# Side-chain swaps in a nanobody against Ecm15p

The target is ExtraCellular Mutant, Ecm15p, from Desulfurella: MAVCGITVIPIGTSSPSVSACIAKVVSLIKESSFKVMPTPIGTAIEGELEEILKLIPKVRDTIYSEGLNRVVMNVYIDERNDKQLTLKGKMESLENKLGGKV

The starting nanobody is: EVQLLESGGGLVQPGGSLRLSCAASGFTFSFYAMSWVRQAPGKGPEWVSAIILDGSDKDYADSVKGRFTISRDNSKNTLYLQMNSLRAEDTAVYYCAKYPQPFIDYDDYRGQGTLVTVSS

This is the structural model for those sequences.
């Protein structure tokens, strides 16, 4: 389980289309099973990291579908595995596909 | 309550310069991207420029690139727009706007605006 803070900044749109873009992002996130917590500095999303990461390009695509050519997103990821990690064989570590960090 | 108060507008000749300011309160200014939006008489709103949290990333509409510079001073909760080489088509009410965030902001927030008139 990870907690991710996300901010979404659609560049090149004027009112009301900024709030309309953000409303579509809200609808997209509500279609998921993520636990969502608004904070003073952004939206906190709790769930499996791999599933949260799949959300990010969908947010981008939602913004681009409004006709914009640029979006800035800040993604903060907080996850721990120090009490659940077991030293299993190398095959399990390889299967985890130590991919690039986002 | 978010409050945005624009100032610095006025009458200026073509080729002239103005600096707009926007005093922000009611939110943590440094955590939010900010923008300038303008509205000419009889026209819809037009995005002018945006600036990201620490001021290091900026973007501009093509119509103002090279002439306008957006900046911010997070210690003073103030957004700026330096407008150089002004043209008649820059005549508009200029609004300072706070970017809304998902699940936090439900409307667009902007000030009451400051009028810039470019006329010979």
């Amino acid at each position: 389980m990870a907690v991710c803070g996300i901010t979404v900044i659609p560049i090149g749109t004027s009112s009301p289309s900024v709030s309309a873009c953000i409303a579509k992002v809200v609808s997209l996130i509500k279609e998921s099973s993520f636990k969502v917590m608004p904070t003073p500095i952004g939206t906190a999303i709790e769930g499996e990291l791999e599933e949260i990461l799949k959300l990010i390009p969908k947010v981008r695509d939602t913004i681009y579908s409004e006709g914009l050519n640029r979006v800035v997103m800040n993604v903060y990821i907080d996850e721990r595995n120090d009490k659940q990690l077991t030293l299993k064989g190398k095959m399990e570590s390889l299967e985890n596909k130590l991919g690039g960090k986002v | 309550e978010v409050q945005l108060l624009e100032s610095g507008g006025g009458l200026v000749q073509p080729g002239g310069s103005l600096r707009l300011s926007c005093a922000a309160s009611g939110f943590t200014f440094s955590f939010y991207a900010m923008s300038w939006v303008r509205q000419a008489p009889g026209k819809g709103p037009e995005w002018v420029s945006a600036i990201i949290l620490d001021g290091s990333d900026k973007d501009y509409a093509d119509s103002v690139k090279g002439r306008f510079t957006i900046s911010r001073d997070n210690s003073k909760n103030t957004l700026y727009l330096q407008m150089n080489s002004l043209r008649a088509e820059d005549t508009a009410v200029y609004y300072c706007a706070k970017y809304p965030q998902p699940f936090i902001d439900y409307d667009d927030y902007r000030g009451q605006g400051t009028l810039v008139t470019v006329s010979s």

The target site combines strand residues such as I9, T43 and V72, helical residues from V18 to K30, and loop residues including S14, S17 and R70. Numbering is sequential along each chain, with no antibody scheme applied. All structures and binding effects here come from a model that predicts complexes and rates their interfaces, and none is measured.

Every swap is made in the nanobody. Each mutant is built on and compared with the working design, the best so far, which stays unchanged unless a mutant outranks it.

## I to T at position 104, D to S at position 108

In CDR3, I104 rests on target P38 and G42, while D108 hydrogen-bonds to target S19. What happens with small hydroxyl side chains at both?

Prediction: The mutant ranks worse, and the model cannot place it reliably. Either swap could be responsible.

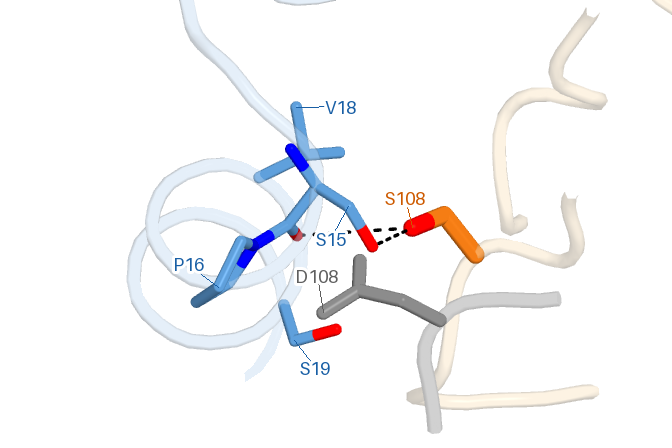
D to S at position 108, with the old side chain gray, the new one orange, and target S15, P16, V18 and S19 blue. Only one of the repeated predictions is pictured each time, with dashes for its possible hydrogen bonds; the discussion ignores those that don't recur across predictions.

## Y to L at position 99

Y99 in CDR3 lies against target I9, P10 and V18 and hydrogen-bonds to the P10 backbone. How does leucine compare?

Prediction: Predicted affinity is lower. No dependable pose emerges, so a poor fit for leucine is only a guess.

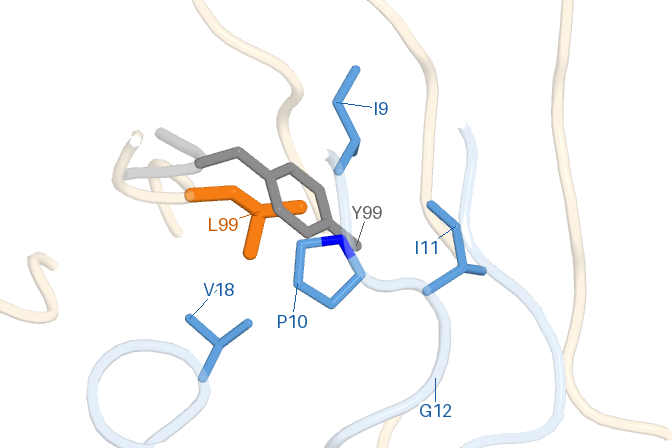
Y to L at position 99, beside target I9, P10 and V18.

## L to Q at position 53

L53 in CDR2 only grazes target I9 and N74. What does a polar amide do here?

Prediction: This mutant ranks far better and becomes the working design. Q53 merely brushes target T7, I9 and N74, and binder I52 loses its packing on target I9. Glutamine may suit this partly polar edge, but the contacts do not explain so large a gain.

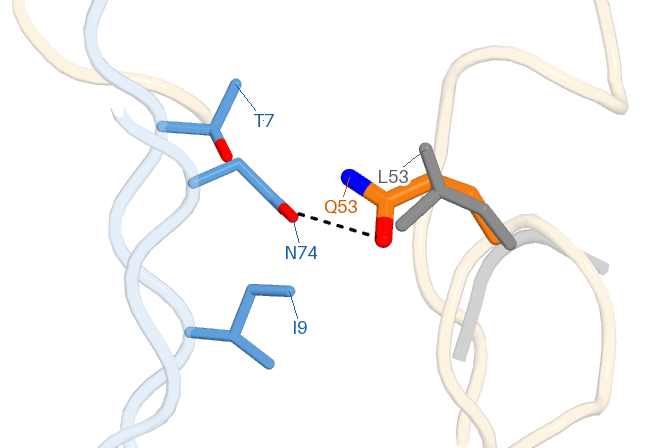
L to Q at position 53, near target T7, I9 and N74.

## P to I at position 102

P102 in CDR3 sits against target V8, I22 and V25, its backbone hydrogen-bonded to target T43. How does isoleucine fare?

Prediction: It is expected to be a much weaker binder, and its placement is uncertain. Proline restricts the backbone and may hold the loop in a shape that fits.

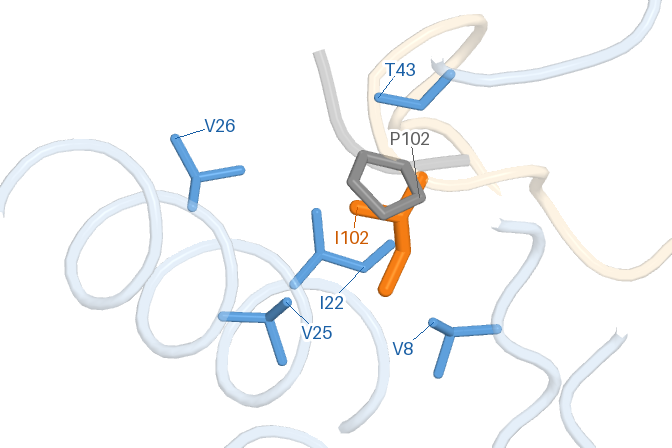
P to I at position 102, among target V8, I22, V25 and T43.

## D to G at position 108

D108 now hydrogen-bonds to target S17 and to both the side chain and backbone of target S19. What follows from removing its side chain?

Prediction: The design ranks far lower. G108 makes only a backbone hydrogen bond to target S19. Binder Y106 gains contacts with target S19 and V26, which apparently cannot replace the carboxylate's bonds.

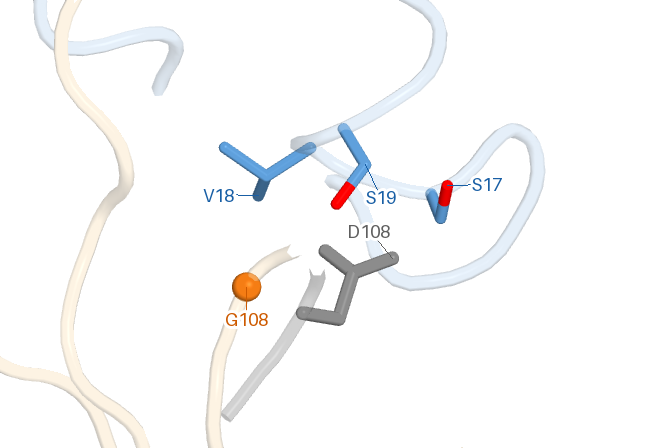
D to G at position 108, beside target S17, V18 and S19.

## Y to L at position 99, with Q53 present

Y99 still contacts target I9, P10 and V18. How does leucine do in this working design?

Prediction: It underperforms greatly in silico, again without a trustworthy pose to show why. Leucine is disfavored in both backgrounds.

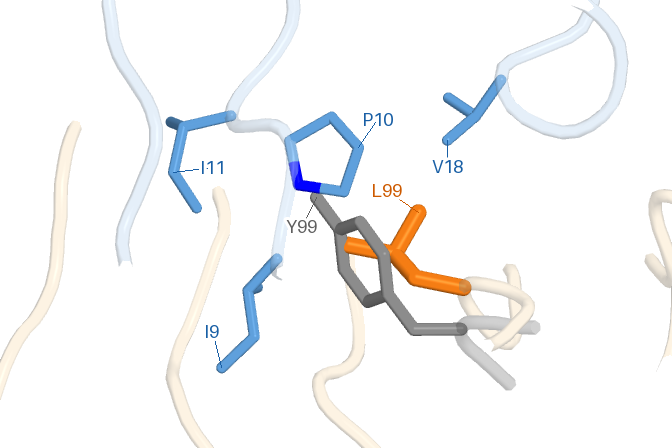
Y to L at position 99, with target I9, P10, I11 and V18.

## D to L at position 57, I to F at position 104

D57 in CDR2 forms a salt bridge with target R70, and I104 touches target P38 and G42. What do leucine and phenylalanine bring?

Prediction: Together they rank lower. L57 trades the salt bridge for contact with target V72, F104 meets target P38 and T39, and binder Q101 stops packing against target T7. Neither swap can be blamed separately.

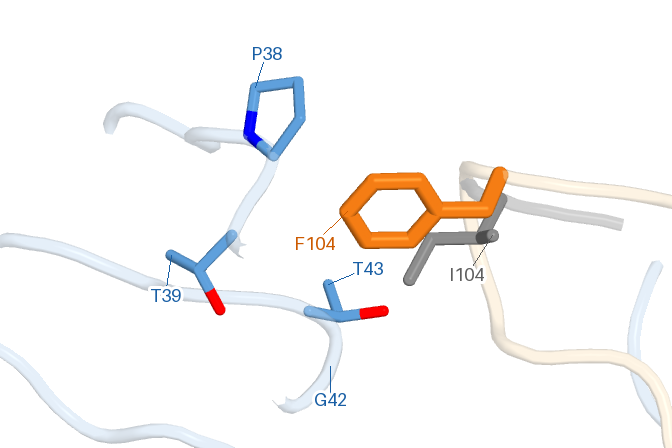
I to F at position 104, near target P38, T39 and G42.

## Y to N at position 99, D to Y at position 108

Y99 covers target I9, P10 and V18, while D108 bonds to target S17 and S19. What if the first shrinks and the second grows?

Prediction: Predicted affinity is far lower, with no reliable arrangement of the complex. The pair may give up both nonpolar packing and serine hydrogen bonds, though their shares are unknown.

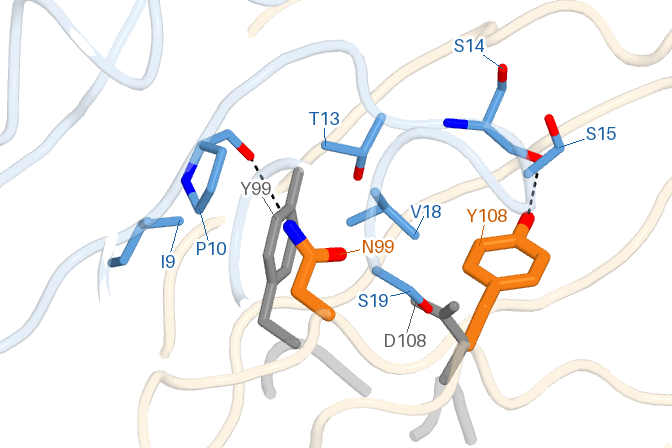
Y to N at position 99 and D to Y at position 108, with target I9, P10, V18 and S19.

## D to L at position 57, P to G at position 100

D57 pairs with target R70, and P100 in CDR3 leans on target V18 and S19. How does this combination rank?

Prediction: It ranks far worse. L57 lies against target R70 and V72, but G100 hardly reaches the target. Lost packing and a looser loop are plausible causes, although the glycine swap is not isolated.

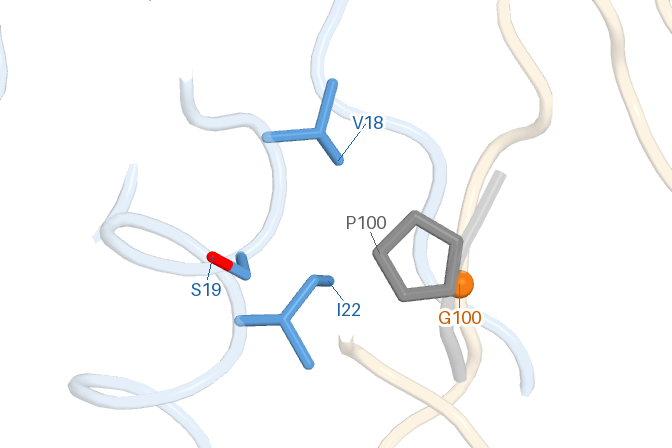
P to G at position 100, beside target V18, S19 and I22.

## D to I at position 57

What happens when the only change replaces D57, the salt-bridge partner of target R70, with isoleucine?

Prediction: The mutant outperforms the working design in silico and takes its place. I57 packs against target V72, and binder I52 regains target I9. Nonpolar contact on these strands seems worth more than the salt bridge, perhaps because binder D59 also pairs with target R70.

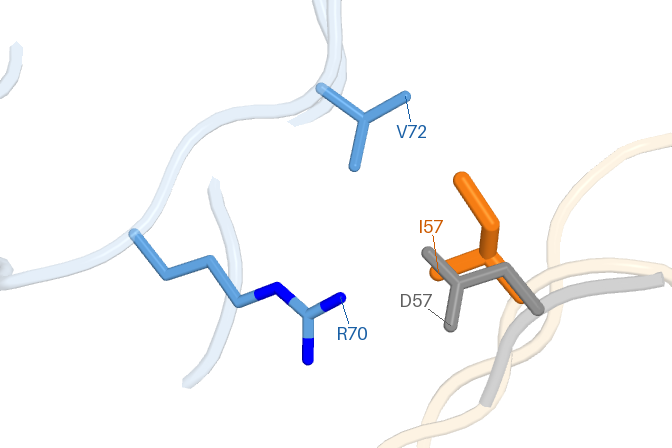
D to I at position 57, with target R70 and V72.

## F to G at position 103

F103 in CDR3 nestles among target V26, I29, K30, V36 and T43. What is the effect of glycine?

Prediction: A much weaker binder is expected. G103 only skims the surface, and binder I104 loses target G42. The ring probably fills a largely nonpolar space between helix and strand that glycine leaves empty.

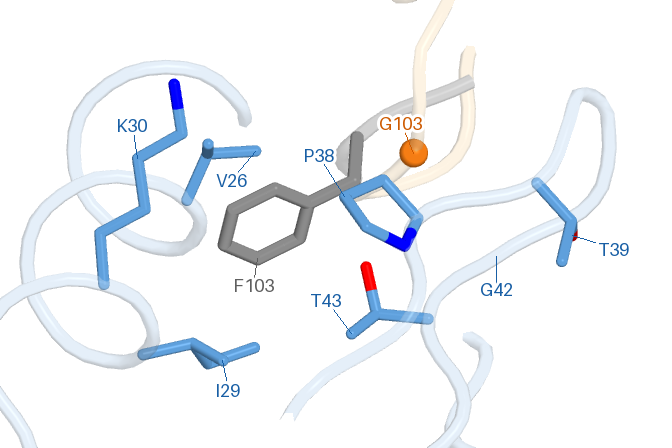
F to G at position 103, among target V26, I29, K30 and T43.

## D to T at position 108

D108 hydrogen-bonds to target S17 and S19. How does threonine, polar but neutral, compare?

Prediction: It ranks far lower. T108 touches target S15 and has only a backbone hydrogen bond to target S19, while binder P45 loses its bond to target S14. A hydroxyl apparently cannot reproduce the carboxylate's network.

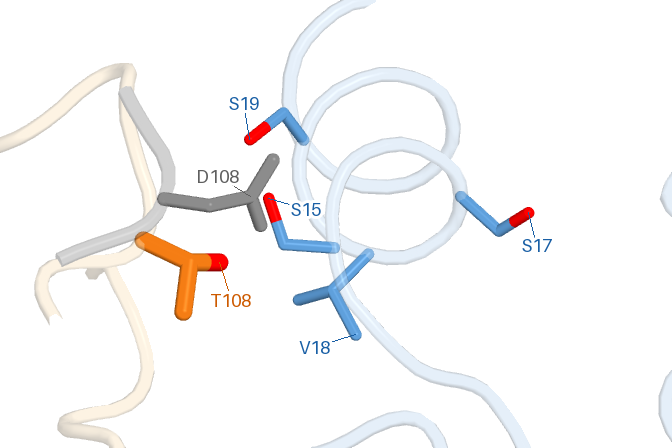
D to T at position 108, near target S15, S17 and S19.

## P to Y at position 102

P102 currently touches target I22 and bonds through its backbone to target T43. What does an aromatic side chain do?

Prediction: Computed affinity is much lower. Y102 rests on target T43 without the hydrogen bond or the I22 contact, and binder P45, I104 and D108 also lose contacts. The bulky ring likely shifts how the nanobody sits.

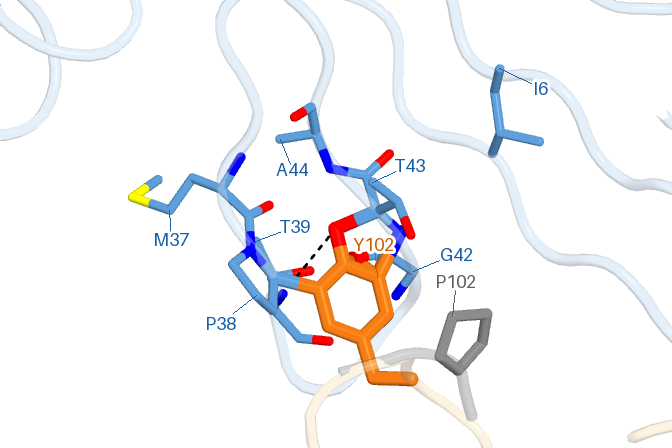
P to Y at position 102, with the old binder overlaid on the new pose, near target P38, G42 and T43.

## Q to G at position 101

Q101 in CDR3 makes only glancing contact with target T7, I22, I41, G42 and T43. How does glycine fare?

Prediction: The mutant ranks far worse and has no convincing pose. Such light contacts do not explain the drop, but glycine may make the stretch between the binder's prolines too flexible.

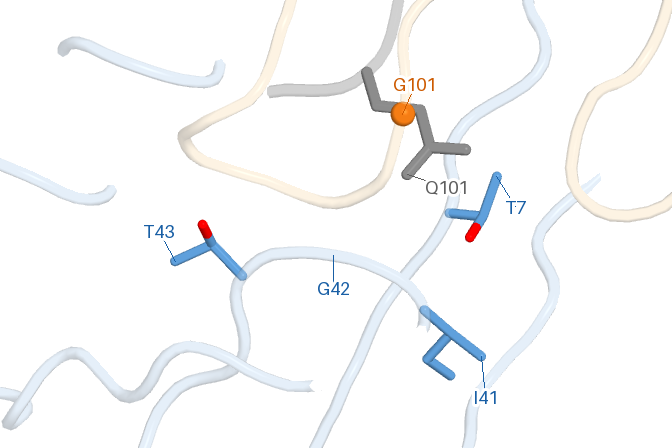
Q to G at position 101, beside target T7, I41, G42 and T43.

## Q to W at position 53

Q53 lies just within reach of target T7, I9 and N74. What comes of a larger side chain?

Prediction: Tryptophan underperforms in silico. It packs against those same residues, while binder I52 loses target I9. As with leucine, a hydrophobic group may suit this edge less well than an amide, even when it makes more contact.

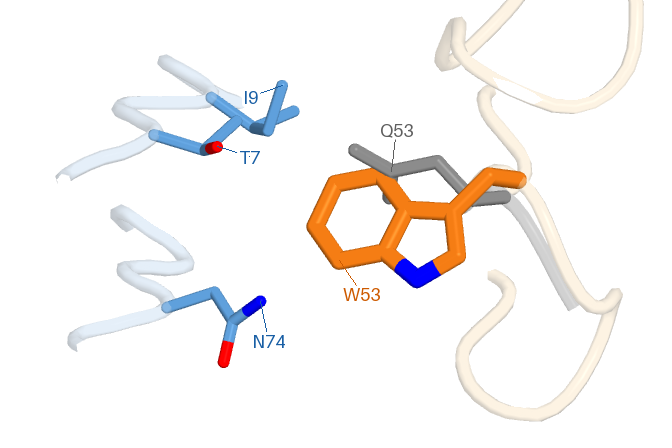
Q to W at position 53, near target T7, I9 and N74.

## D to W at position 108

How does the design respond when D108, bonded to target S17 and S19, becomes tryptophan?

Prediction: It is expected to be a far weaker binder. W108 lies against target S15 and V18 with a backbone hydrogen bond to target S19, but aspartate's side-chain bonds are gone. Added packing seems a poor substitute beside these serines.

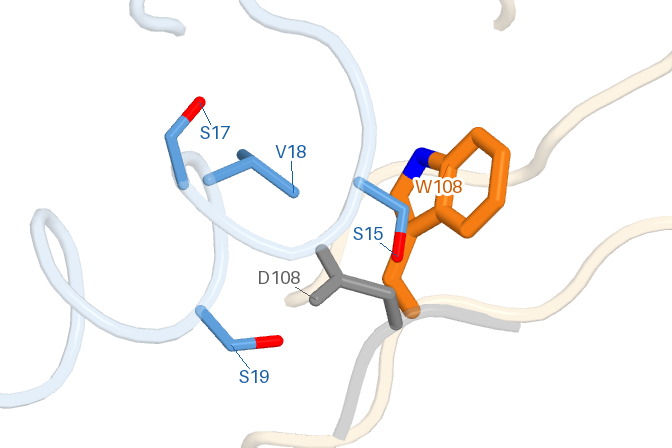
D to W at position 108, with target S15, S17, V18 and S19.

## Y to R at position 99

Y99 meets target I9, P10 and V18 and bonds to the P10 backbone. How does arginine, another hydrogen-bond donor, compare?

Prediction: It ranks far lower, and the pose is unresolved. A charge is probably costly against these nonpolar side chains.

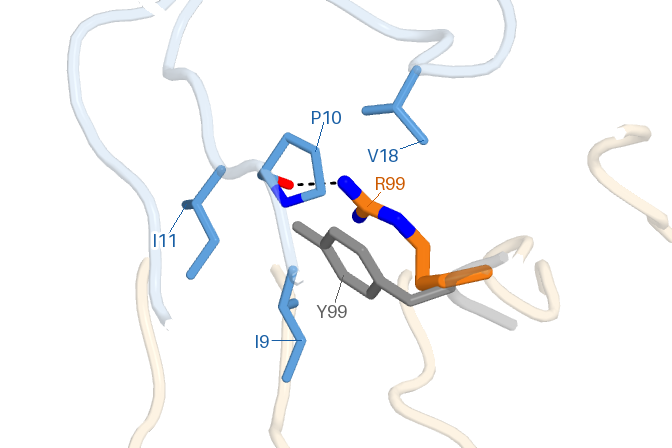
Y to R at position 99, beside target I9, P10 and V18.

## F to W at position 103

F103 contacts target V26, I29, K30, V36 and T43. What does a bigger ring system do?

Prediction: Modelled affinity is lower. W103 keeps those neighbors and adds target P38, but binder P102 loses its hydrogen bond to target T43, and binder I104 loses target G42. The extra bulk may displace the loop.

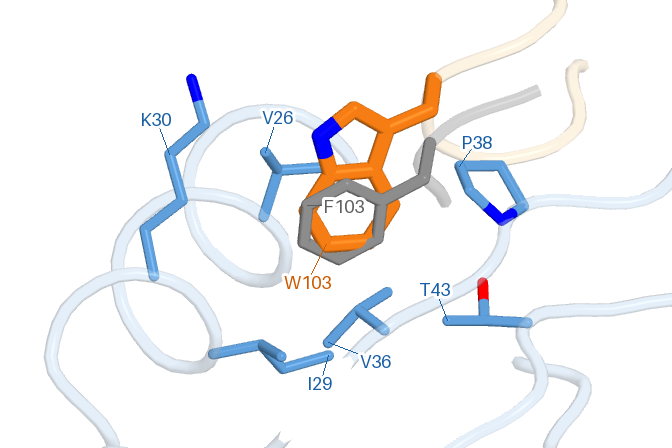
F to W at position 103, among target V26, I29, V36 and P38.

## Y to I at position 99, D to K at position 107

Y99 packs against target I9, P10 and V18 and bonds to the P10 backbone, whereas D107, also in CDR3, only grazes target S19. What do isoleucine and a charge reversal do together?

Prediction: The mutant ranks better and becomes the working design. I99 keeps only target I9, and K107 still just grazes target S19. Elsewhere, binder W47 gains target T13, binder P102 gains target V25, and binder D108 adds a hydrogen bond to the target V18 backbone. The interface may settle more snugly, but neither swap can be credited alone.

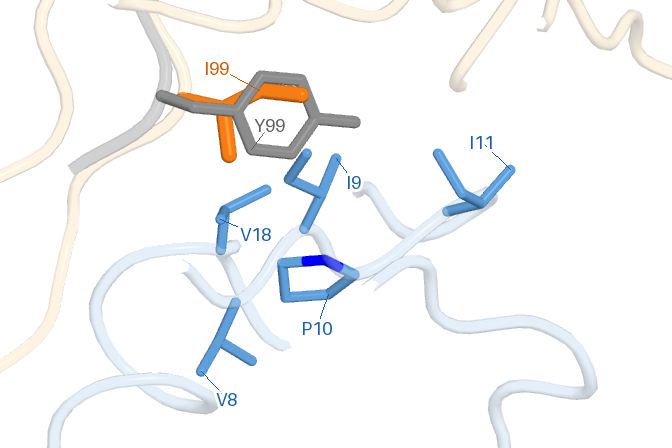
Y to I at position 99, near target I9, P10 and V18.

## What the predictions favor

The best design overall is this last mutant, which carries Q53, I57, I99 and K107, ranks far better than the start and has a confidently predicted interface.

Its sequence is: EVQLLESGGGLVQPGGSLRLSCAASGFTFSFYAMSWVRQAPGKGPEWVSAIIQDGSIKDYADSVKGRFTISRDNSKNTLYLQMNSLRAEDTAVYYCAKIPQPFIDYKDYRGQGTLVTVSS

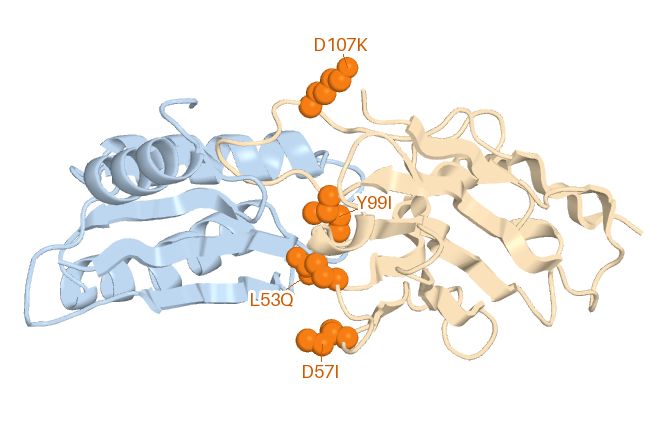
The whole final complex, with the target pale blue, the binder pale orange and side chains that differ from the start as orange spheres.

The predictions favor an interface carried mainly by CDR3. Proline suits position 102, against target V8, I22 and V25. Phenylalanine suits 103, between helix and strand, where both removing and enlarging the ring rank lower. Aspartate at 108 serves target S17 and S19 better than any replacement tried. Glutamine is preferred to glycine at 101. Binder P100 and I104 also look worth keeping, though they are changed only in paired swaps.

In CDR2, the predictions favor polar glutamine at 53 and nonpolar isoleucine at 57, facing target V72, with binder D59 supplying the salt bridge to target R70. Framework residues P45 and W47 meet the target loop from I11 to S14 but are untested. Position 99 accommodates tyrosine, or isoleucine alongside K107, against target I9, so an aromatic ring is not essential there.

The computed rankings argue against leucine or arginine at 99, glycine in the contacting stretch of CDR3, added bulk at 102 or 103, and large hydrophobic groups at 53. Extra contact at one position often ranks lower when its neighbors lose theirs.